Questions and answers on a nanobody against a bacterial virulence factor domain-containing protein

The target, a bacterial virulence factor domain-containing protein, possibly one domain of a longer chain: MQEFLARISQRRAASRSGRLRGSGILTRYQILYWKTVPAQVKVFPESGRPLTRLMPDRFQAEIDRMAMEQGLAGTDDYLNQWQWTAKLERSGNPAQVLEALIQELEAEWNSRSSE
The starting binder, a nanobody, numbered sequentially along the chain shown: QVQLVESGGGLVQAGGSLRLSCAASGNISDALAYGWYRQTPGSQRELVATILGIGEFRAGNTNYVDSVKGRFTISGDNAKNTVYLQMSSLKPEDTAVYYCNLYDAGYGGRSGQNYWGQGTQVTVSS

Predicted starting complex, target first:
């Protein structure tokens, strides 16, 4: 499980840390996971408050299912499974980065589920 | 520094209702989640409910211990930095000291941090 999360973060970090040539716009971001399930994306504009966006509801449903199956619901261990990635950078303005991350995380999750 | 202040506890008849409040202040910009815990003498503190809130409380990201599902509801008010626990159909076994918790999630493999309020007593009479 942790190896899977590390592979996802590593691949996504490398891909998402690329810089658009000529634009110079980089947006910092973090992804919130519960174990290996992505739950939220946070992006950091150059000024102002961070922007957050929840993954679609089926991701929280999967977290709930896993927590129940693993006996974690209503325990401190459930809370301890929440973890942010390190702050990463990606080319694009905050809105573009936010939307792209949501779409990519969804696609990767769908690919993982069809396996 | 984070400060959490609980209120709303008291004595209530079985079948009754109470609403607990937890007001957060201080350096809370990195807060991930709030939780309500409870503890009886001689036992470890147990999680009752959690709600995700990264500076804002978002609908749908709650979790409950099985014994309170359908009876308790956790919610938040972003403008007031306050989390609530609406308790309905109270039973004598719900008698406990209730604690508010704020959790700053870790990152990069680092552990998160917990902050605690002082607690508020809930007593449910039979």
């Amino acid at each position: 499980m942790q190896e899977f999360l590390a592979r996802i973060s590593q691949r996504r970090a490398a891909s998402r840390s690329g810089r658009l040539r000529g634009s110079g716009i980089l947006t910092r971001y973090q992804i919130l996971y519960w174990k290996t399930v992505p739950a939220q994306v946070k992006v950091f504009p150059e000024s102002g408050r961070p922007l957050t966006r929840l993954m679609p509801d089926r991701f929280q449903a999967e977290i709930d299912r896993m927590a129940m199956e693993q006996g974690l619901a209503g325990t401190d261990d459930y809370l301890n499974q929440w973890q942010w990635t390190a702050k990463l950078e990606r080319s694009g303005n905050p809105a573009q980065v936010l939307e792209a991350l949501i779409q990519e995380l969804e696609a990767e999750w769908n690919s993982r589920s069809s396996e | 520094q984070v400060q959490l202040v609980e209120s709303g506890g008291g004595l209530v008849q079985a079948g009754g209702s109470l609403r607990l409040s937890c007001a957060a202040s201080g350096n809370i910009s990195d807060a991930l989640a709030y939780g309500w815990y409870r503890q009886t003498p001689g036992s470890q503190r147990e999680l009752v409910a959690t709600i995700l809130g990264i500076g804002e409380f978002r609908a749908g990201n709650t979790n409950y211990v099985d014994s309170v599902k359908g009876r308790f509801t956790i919610s938040g008010d972003n403008a007031k930095n306050t989390v609530y626990l609406q308790m309905s159909s109270l039973k004598p076994e719900d008698t406990a000291v209730y604690y508010c918790n704020l959790y700053d999630a870790g990152y990069g493999g680092r552990s998160g941090q917990n902050y605690w309020g002082q607690g508020t007593q809930v007593t449910v009479s039979s």

Where on the target is the binder meant to sit? On a face built from strands, helices and loops. The strands offer greasy L32 and L54, aromatic W82 and W84, and polar or charged Q30, Q40, K42, T52 and Q83. The helices add Q2, L5, Q60, D64, D76, Y78, L79 and N80, and A73, G74, T75, T85 and A86 lie in loops. Every structure here is a computer model, and every change in binding was predicted, not measured.

With Y to S at position 107 and G to R at position 108, both in the binder's third loop (CDR3), is binding to the target tightened or loosened? Loosened, by the look of the prediction. Neither the starting template nor this mutant is placed reliably on the target, so no contacts can explain the result. The mutations trade an aromatic ring for a small polar group and add a positive charge. The template stays as it was.

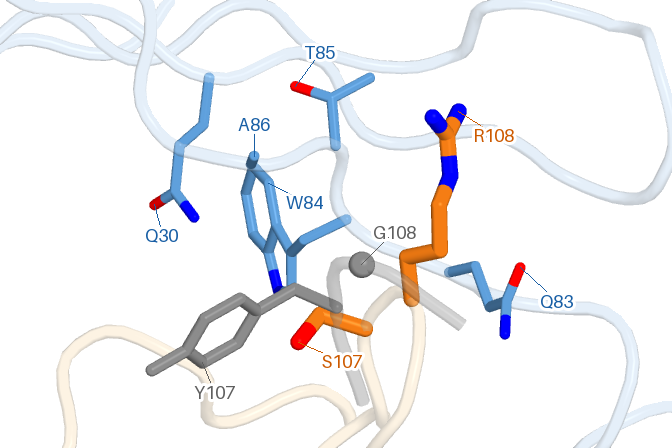
Close-up of Y107S and G108R, with the old side chains gray, the new ones orange and target residues Q30, Q83, W84, T85 and A86 blue. Throughout, dashed lines are the polar contacts of just the one model drawn; a bond that most other predictions lack is treated as absent in the text.

Assuming a mutant with L to I at position 32 in the first loop (CDR1) and A to F at position 105 in CDR3 were built, would it beat the template at binding the target? Probably not; it is predicted to fall short. Isoleucine is about as greasy as leucine, while phenylalanine is far bulkier than alanine. Still, no trustworthy placement exists before or after, so the blame cannot be assigned. Neither mutation is kept.

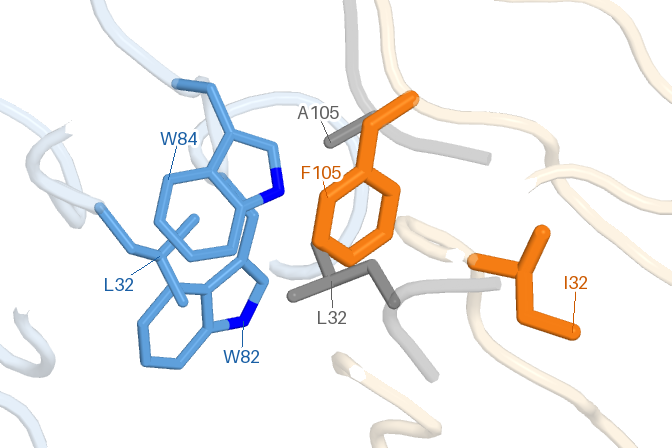
Close-up of L32I and A105F near target residues L32, W82 and W84.

Does changing L to Y at position 52 in the second loop (CDR2), together with G to N at position 109 in CDR3, make this a weaker binder of the target? Yes, weaker, according to the prediction. Tyrosine brings a larger, partly polar ring, and asparagine puts a side chain where glycine had none. The models give no dependable contacts for either version, so the cause stays open. The template is unchanged.

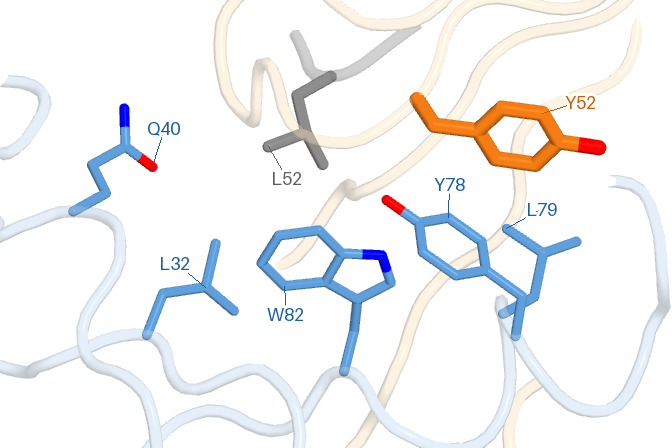
Close-up of L52Y near target residues L32, Q40, Y78, L79 and W82.

Explain what S to D at position 29 in CDR1 and I to L at position 54 in CDR2 do to the binding of the binder. They leave predicted binding about unchanged. The first mutation adds a negative charge; the second swaps one greasy side chain for another of the same size. With no reliable placement on either side, the contacts cannot say whether each is neutral or whether they offset each other. Neither is carried forward.

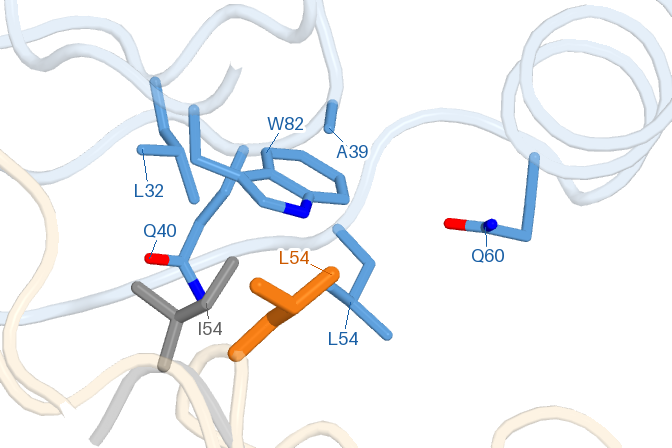
Close-up of I54L, the old binder laid onto the new pose, near target residues L32, A39, Q40, L54, Q60 and W82.

With D to N at position 30 and L to V at position 32, both in CDR1, is binding to the target tightened or loosened? Tightened, by a wide margin in the prediction. The binder now has a well-defined modelled placement. Its N30 hydrogen bonds to the target's K42, lies against W84 and also bonds to W84 through its backbone, while V32 rests against the target's L32 and W82. Asparagine is polar but uncharged, which may suit a spot shared by a lysine and an aromatic ring. The two mutations came together, so neither earns sole credit. Both enter the template.

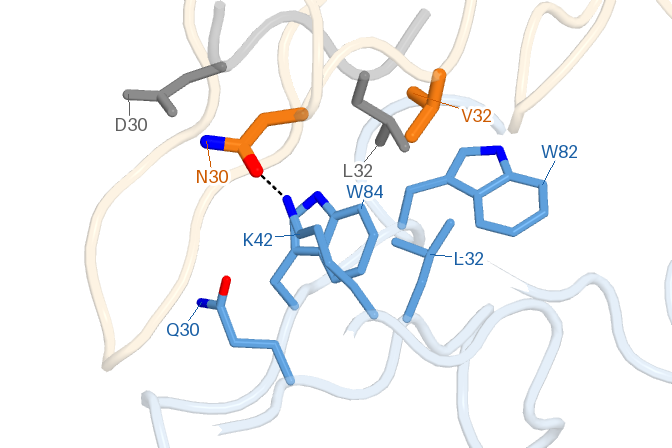
Close-up of D30N and L32V near target residues Q30, L32, K42, W82 and W84.

Assuming a mutant with S to L at position 29, L to V at position 52, R to H at position 58 and G to N at position 106 were built, would it beat the template? Probably not; it is predicted to fall far short. In the template, S29 bonds to K42 through its backbone, L52 covers Y78 and W82, R58 forms a salt bridge with D57, and G106 pairs backbone to backbone with W84. The mutant has no dependable placement, so all four contacts are lost from view. Valine's smaller side chain may cover less of the greasy patch, but four mutations at once hide which matters most. The template stands.

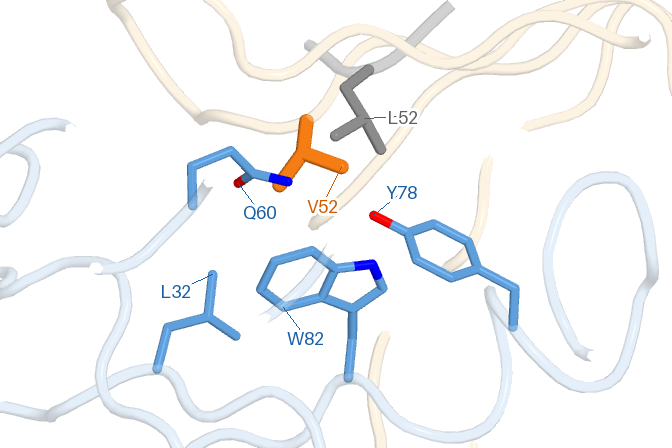
Close-up of L52V near target residues L32, Q60, Y78 and W82.

Does a mutant with N to S at position 30, L to F at position 52 and E to Q at position 56 bind the target more weakly? Yes, far more weakly, in the prediction. The template's N30 contacts with K42 and W84 and its L52 contacts with Y78 and W82 can no longer be modelled with confidence. E56 had no lasting contact to lose. Serine is shorter than asparagine and may reach less well, though the shared result does not isolate it. All three mutations are dropped.

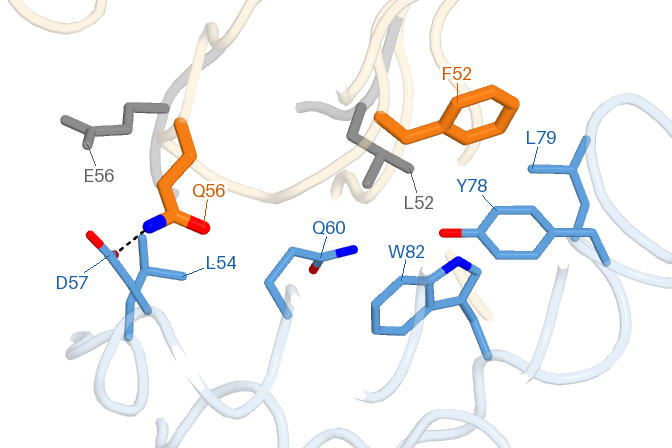
Close-up of L52F and E56Q near target residues L54, D57, Q60, Y78, L79 and W82.

Explain what I to L at position 54 and G to A at position 55 in CDR2, with Y to V at position 107 in CDR3, do to the binding of the binder. They enhance it greatly, according to the prediction. The binder's L54 keeps its hold on the target's L54 and W82 but gives up L32 and Q40. A55 now touches the target's L54 and bonds to Q40 through its backbone, and V107 still rests on W84. New backbone bonds join G108 to W84 and G109 to Q2 and Q83, while N63 leaves G74. Alanine's small greasy side chain may help at 55, but the gain belongs to the trio. All three join the template.

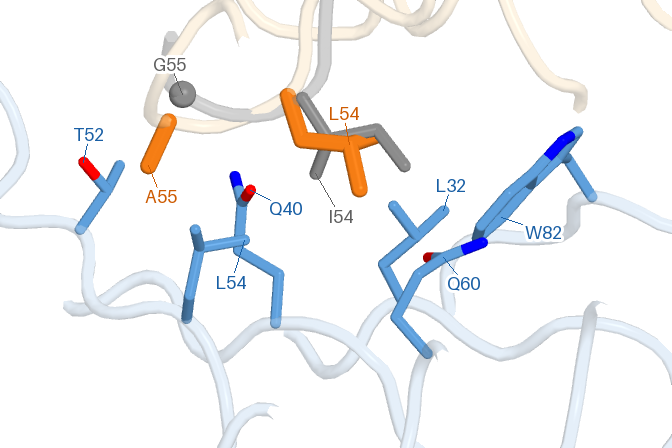
Close-up of I54L and G55A near target residues L32, Q40, T52, L54, Q60 and W82.

With G to Y at position 53 in CDR2, and Y to H at 103, D to K at 104 and R to G at 110 in CDR3, is binding tightened or loosened? Tightened, by the look of the prediction. H103 stays against L79 and hydrogen bonds to its backbone, but the old bond to N80 goes. Positions 53 and 104 make no lasting contact before or after, and position 110 keeps its backbone bond to Q83, which needs no arginine side chain. Elsewhere, N30 gains a side-chain bond to W84 and Y37 one to D76; A55 moves from L54 and Q40 to T52, and S29 loses K42. The contacts do not single out a cause. All four mutations are kept.

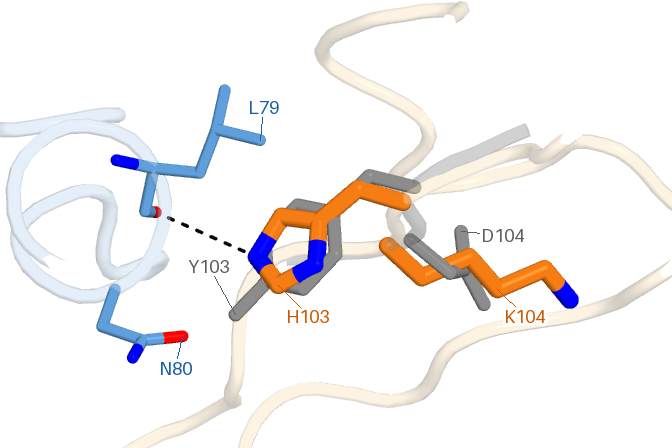
Close-up of Y103H and D104K near target residues L79 and N80.

Assuming a mutant with H to Y at position 103 and G to L at position 106, both in CDR3, were built, would it beat the template? Probably not; it is predicted to fall short. Y103 regains the bond to N80 and keeps its contacts with L79, and L106 keeps the backbone pairing with W84. Yet the backbone bonds from G109 to Q2 and from G110 to Q83 disappear. Leucine's bulk may disturb the loop, though the pair leaves this unproven. The template keeps H103 and G106.

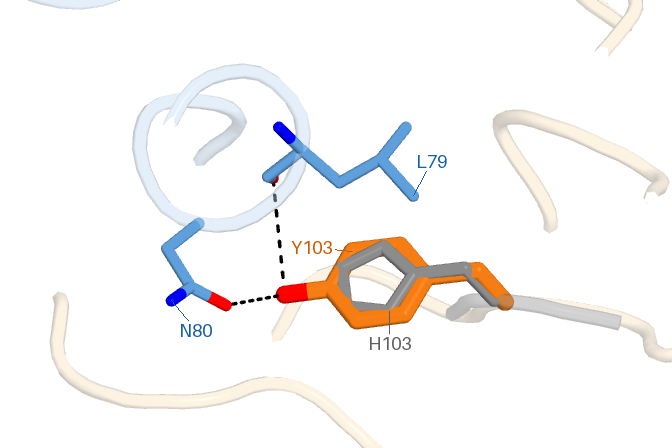
Close-up of H103Y near target residues L79 and N80.

Does a mutant with V to Y at position 32 in CDR1, A to P at position 55 in CDR2 and G to L at position 106 in CDR3 bind more weakly? Yes, far more weakly, in the prediction. V32 had rested on the target's L32 and W82, A55 on T52, and G106 had paired with W84; none of this is reliably modelled afterward. Tyrosine is much larger than valine and may not fit the same space, but the three mutations cannot be separated. None is kept.

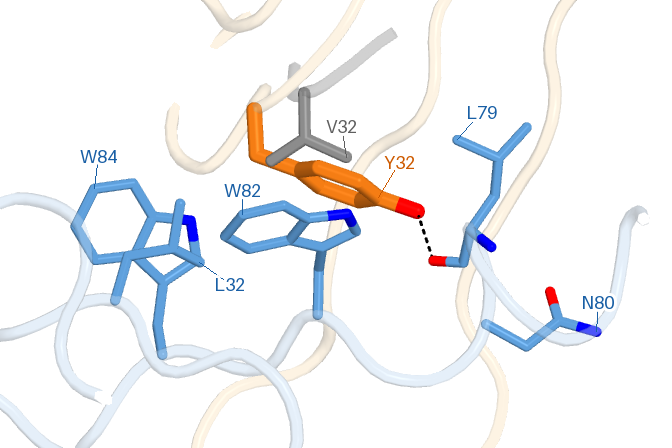
Close-up of V32Y near target residues L32, L79, N80, W82 and W84.

Explain what A to D at position 55 in CDR2 and G to S at position 108 in CDR3 do to the binding of the binder. They leave predicted binding about unchanged. D55 still touches T52 and adds a hydrogen bond to it; S108 keeps the backbone pairing with W84 and adds contact with A86. Extra contacts need not raise the predicted affinity: polar groups give up water to make them, which may cancel the benefit. The template keeps A55 and G108.

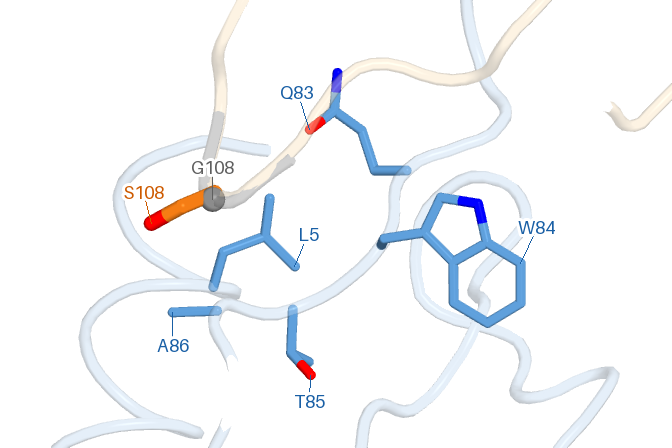
Close-up of G108S near target residues L5, Q83, W84, T85 and A86.

With N to K at position 30 in CDR1, L to S at position 54 in CDR2 and G to T at position 106 in CDR3, is binding tightened or loosened? Loosened, and badly, by the look of the prediction. The binder shifts on the target. K30 loses the bonds to K42 and W84, keeping only a faint touch on W84, and S54 loses W82 and the backbone bond to Q40. T106 gains a bond to Q83 and keeps its W84 pairing, but this does not rescue the mutant. Lysine beside the target's K42 likely brings repulsion. The template is unchanged.

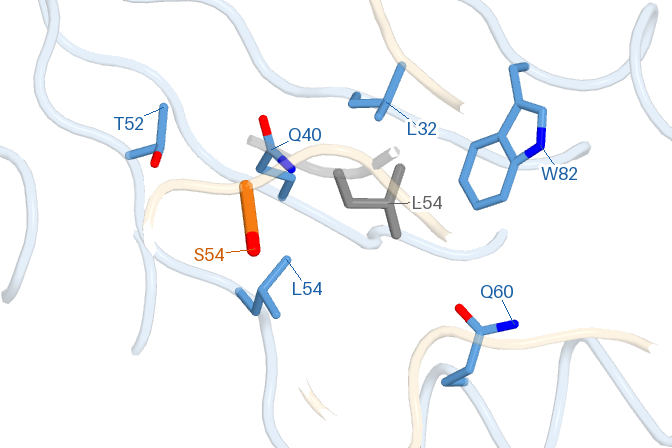
Close-up of L54S near target residues L32, Q40, T52, L54, Q60 and W82.

Assuming a mutant with L to H at position 52 in CDR2 and A to K at position 105 in CDR3 were built, would it beat the template? Probably not; it is predicted to fall far short. L52 and A105 both rest against W82 in the template, and neither replacement has a dependable placement. Both mutations put more polar side chains against a greasy, aromatic surface, a likely poor match, though their separate shares are unknown. Neither is kept.

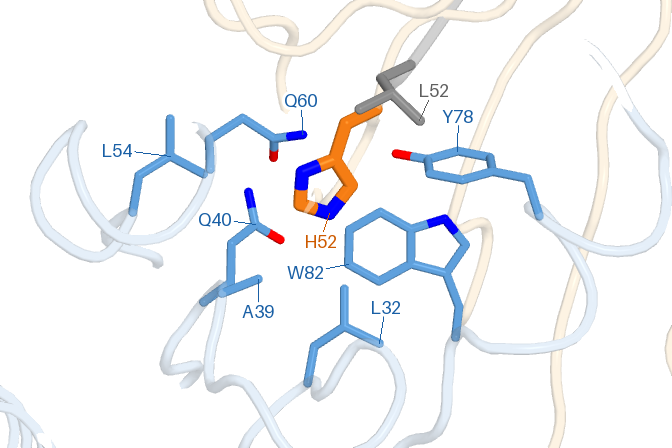
Close-up of L52H near target residues L32, A39, Q40, L54, Q60, Y78 and W82.

Does a mutant with N to D at position 30 in CDR1, and L to F at 52 and L to V at 54 in CDR2, bind more weakly? Yes, far more weakly, in the prediction. D30 loses every lasting contact with K42 and W84, even though its charge is opposite to lysine's. F52 still touches W82, but V54 trades the target's L54 and W82 for Q40, and A55 leaves T52. Valine's shorter side chain may reach less of the greasy patch. The template stands.

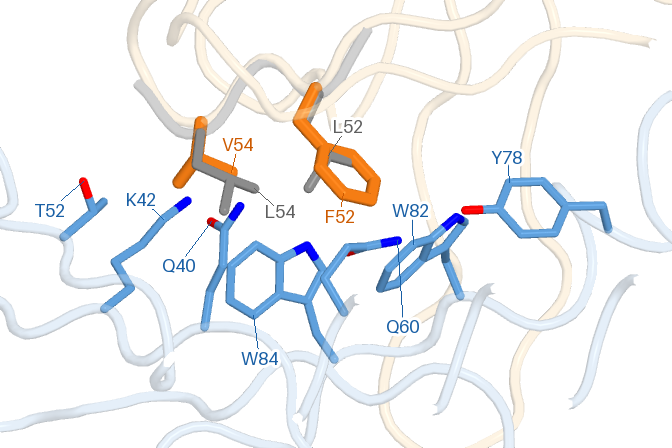
Close-up of L52F and L54V, the old binder laid onto the new pose, near target residues Q40, K42, T52, Q60, Y78, W82 and W84.

Which design comes out best? The template that came out of the G53Y, Y103H, D104K and R110G mutant, which also carries D30N, L32V, I54L, G55A and Y107V. It is predicted to bind far better than the start: QVQLVESGGGLVQAGGSLRLSCAASGNISNAVAYGWYRQTPGSQRELVATILYLAEFRAGNTNYVDSVKGRFTISGDNAKNTVYLQMSSLKPEDTAVYYCNLHKAGVGGGSGQNYWGQGTQVTVSS

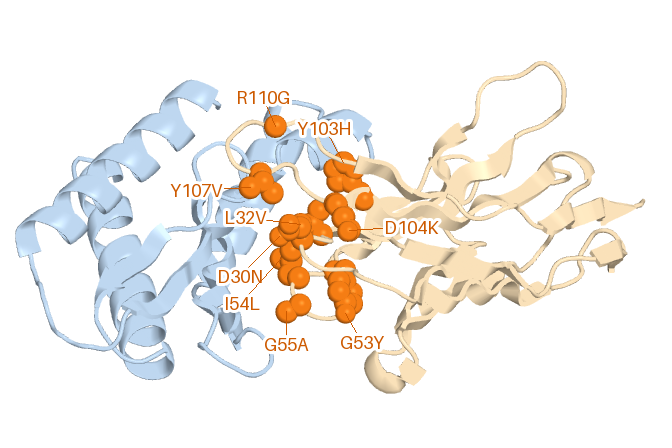
The whole final complex, with the target pale blue, the binder pale orange and the side chains that differ from the start shown as orange spheres.

What does this target want from a binder? The predictions favor asparagine at position 30, where it meets K42 and W84; mutants with serine, lysine or aspartate there all fared far worse, always alongside other mutations. They favor compact, greasy side chains facing the target's L32, L54 and W82: valine at 32, and leucine at 52 and 54. At 52, tyrosine, valine, phenylalanine and histidine all appeared in losing mutants, as did serine and valine at 54 once the binder was well placed. Small alanine suits 105 beside W82, and alanine also serves at 55, where aspartate came out even in a pair.

In CDR3, the predictions favor glycine at 106, whose backbone pairs with W84. Leucine and threonine can keep that pairing, yet every mutant changing this glycine lost. Glycines 108, 109 and 110 also bond through their backbones, to W84, Q2 and Q83, and serine at 108 looks tolerable. At 103, a ring that reaches L79 serves, whether histidine or tyrosine. The things to avoid are a positive charge near K42, polar side chains against W82, and the assumption that one more contact always improves the predicted binding. Since most mutations were tried in groups, these are leanings and not proven rules.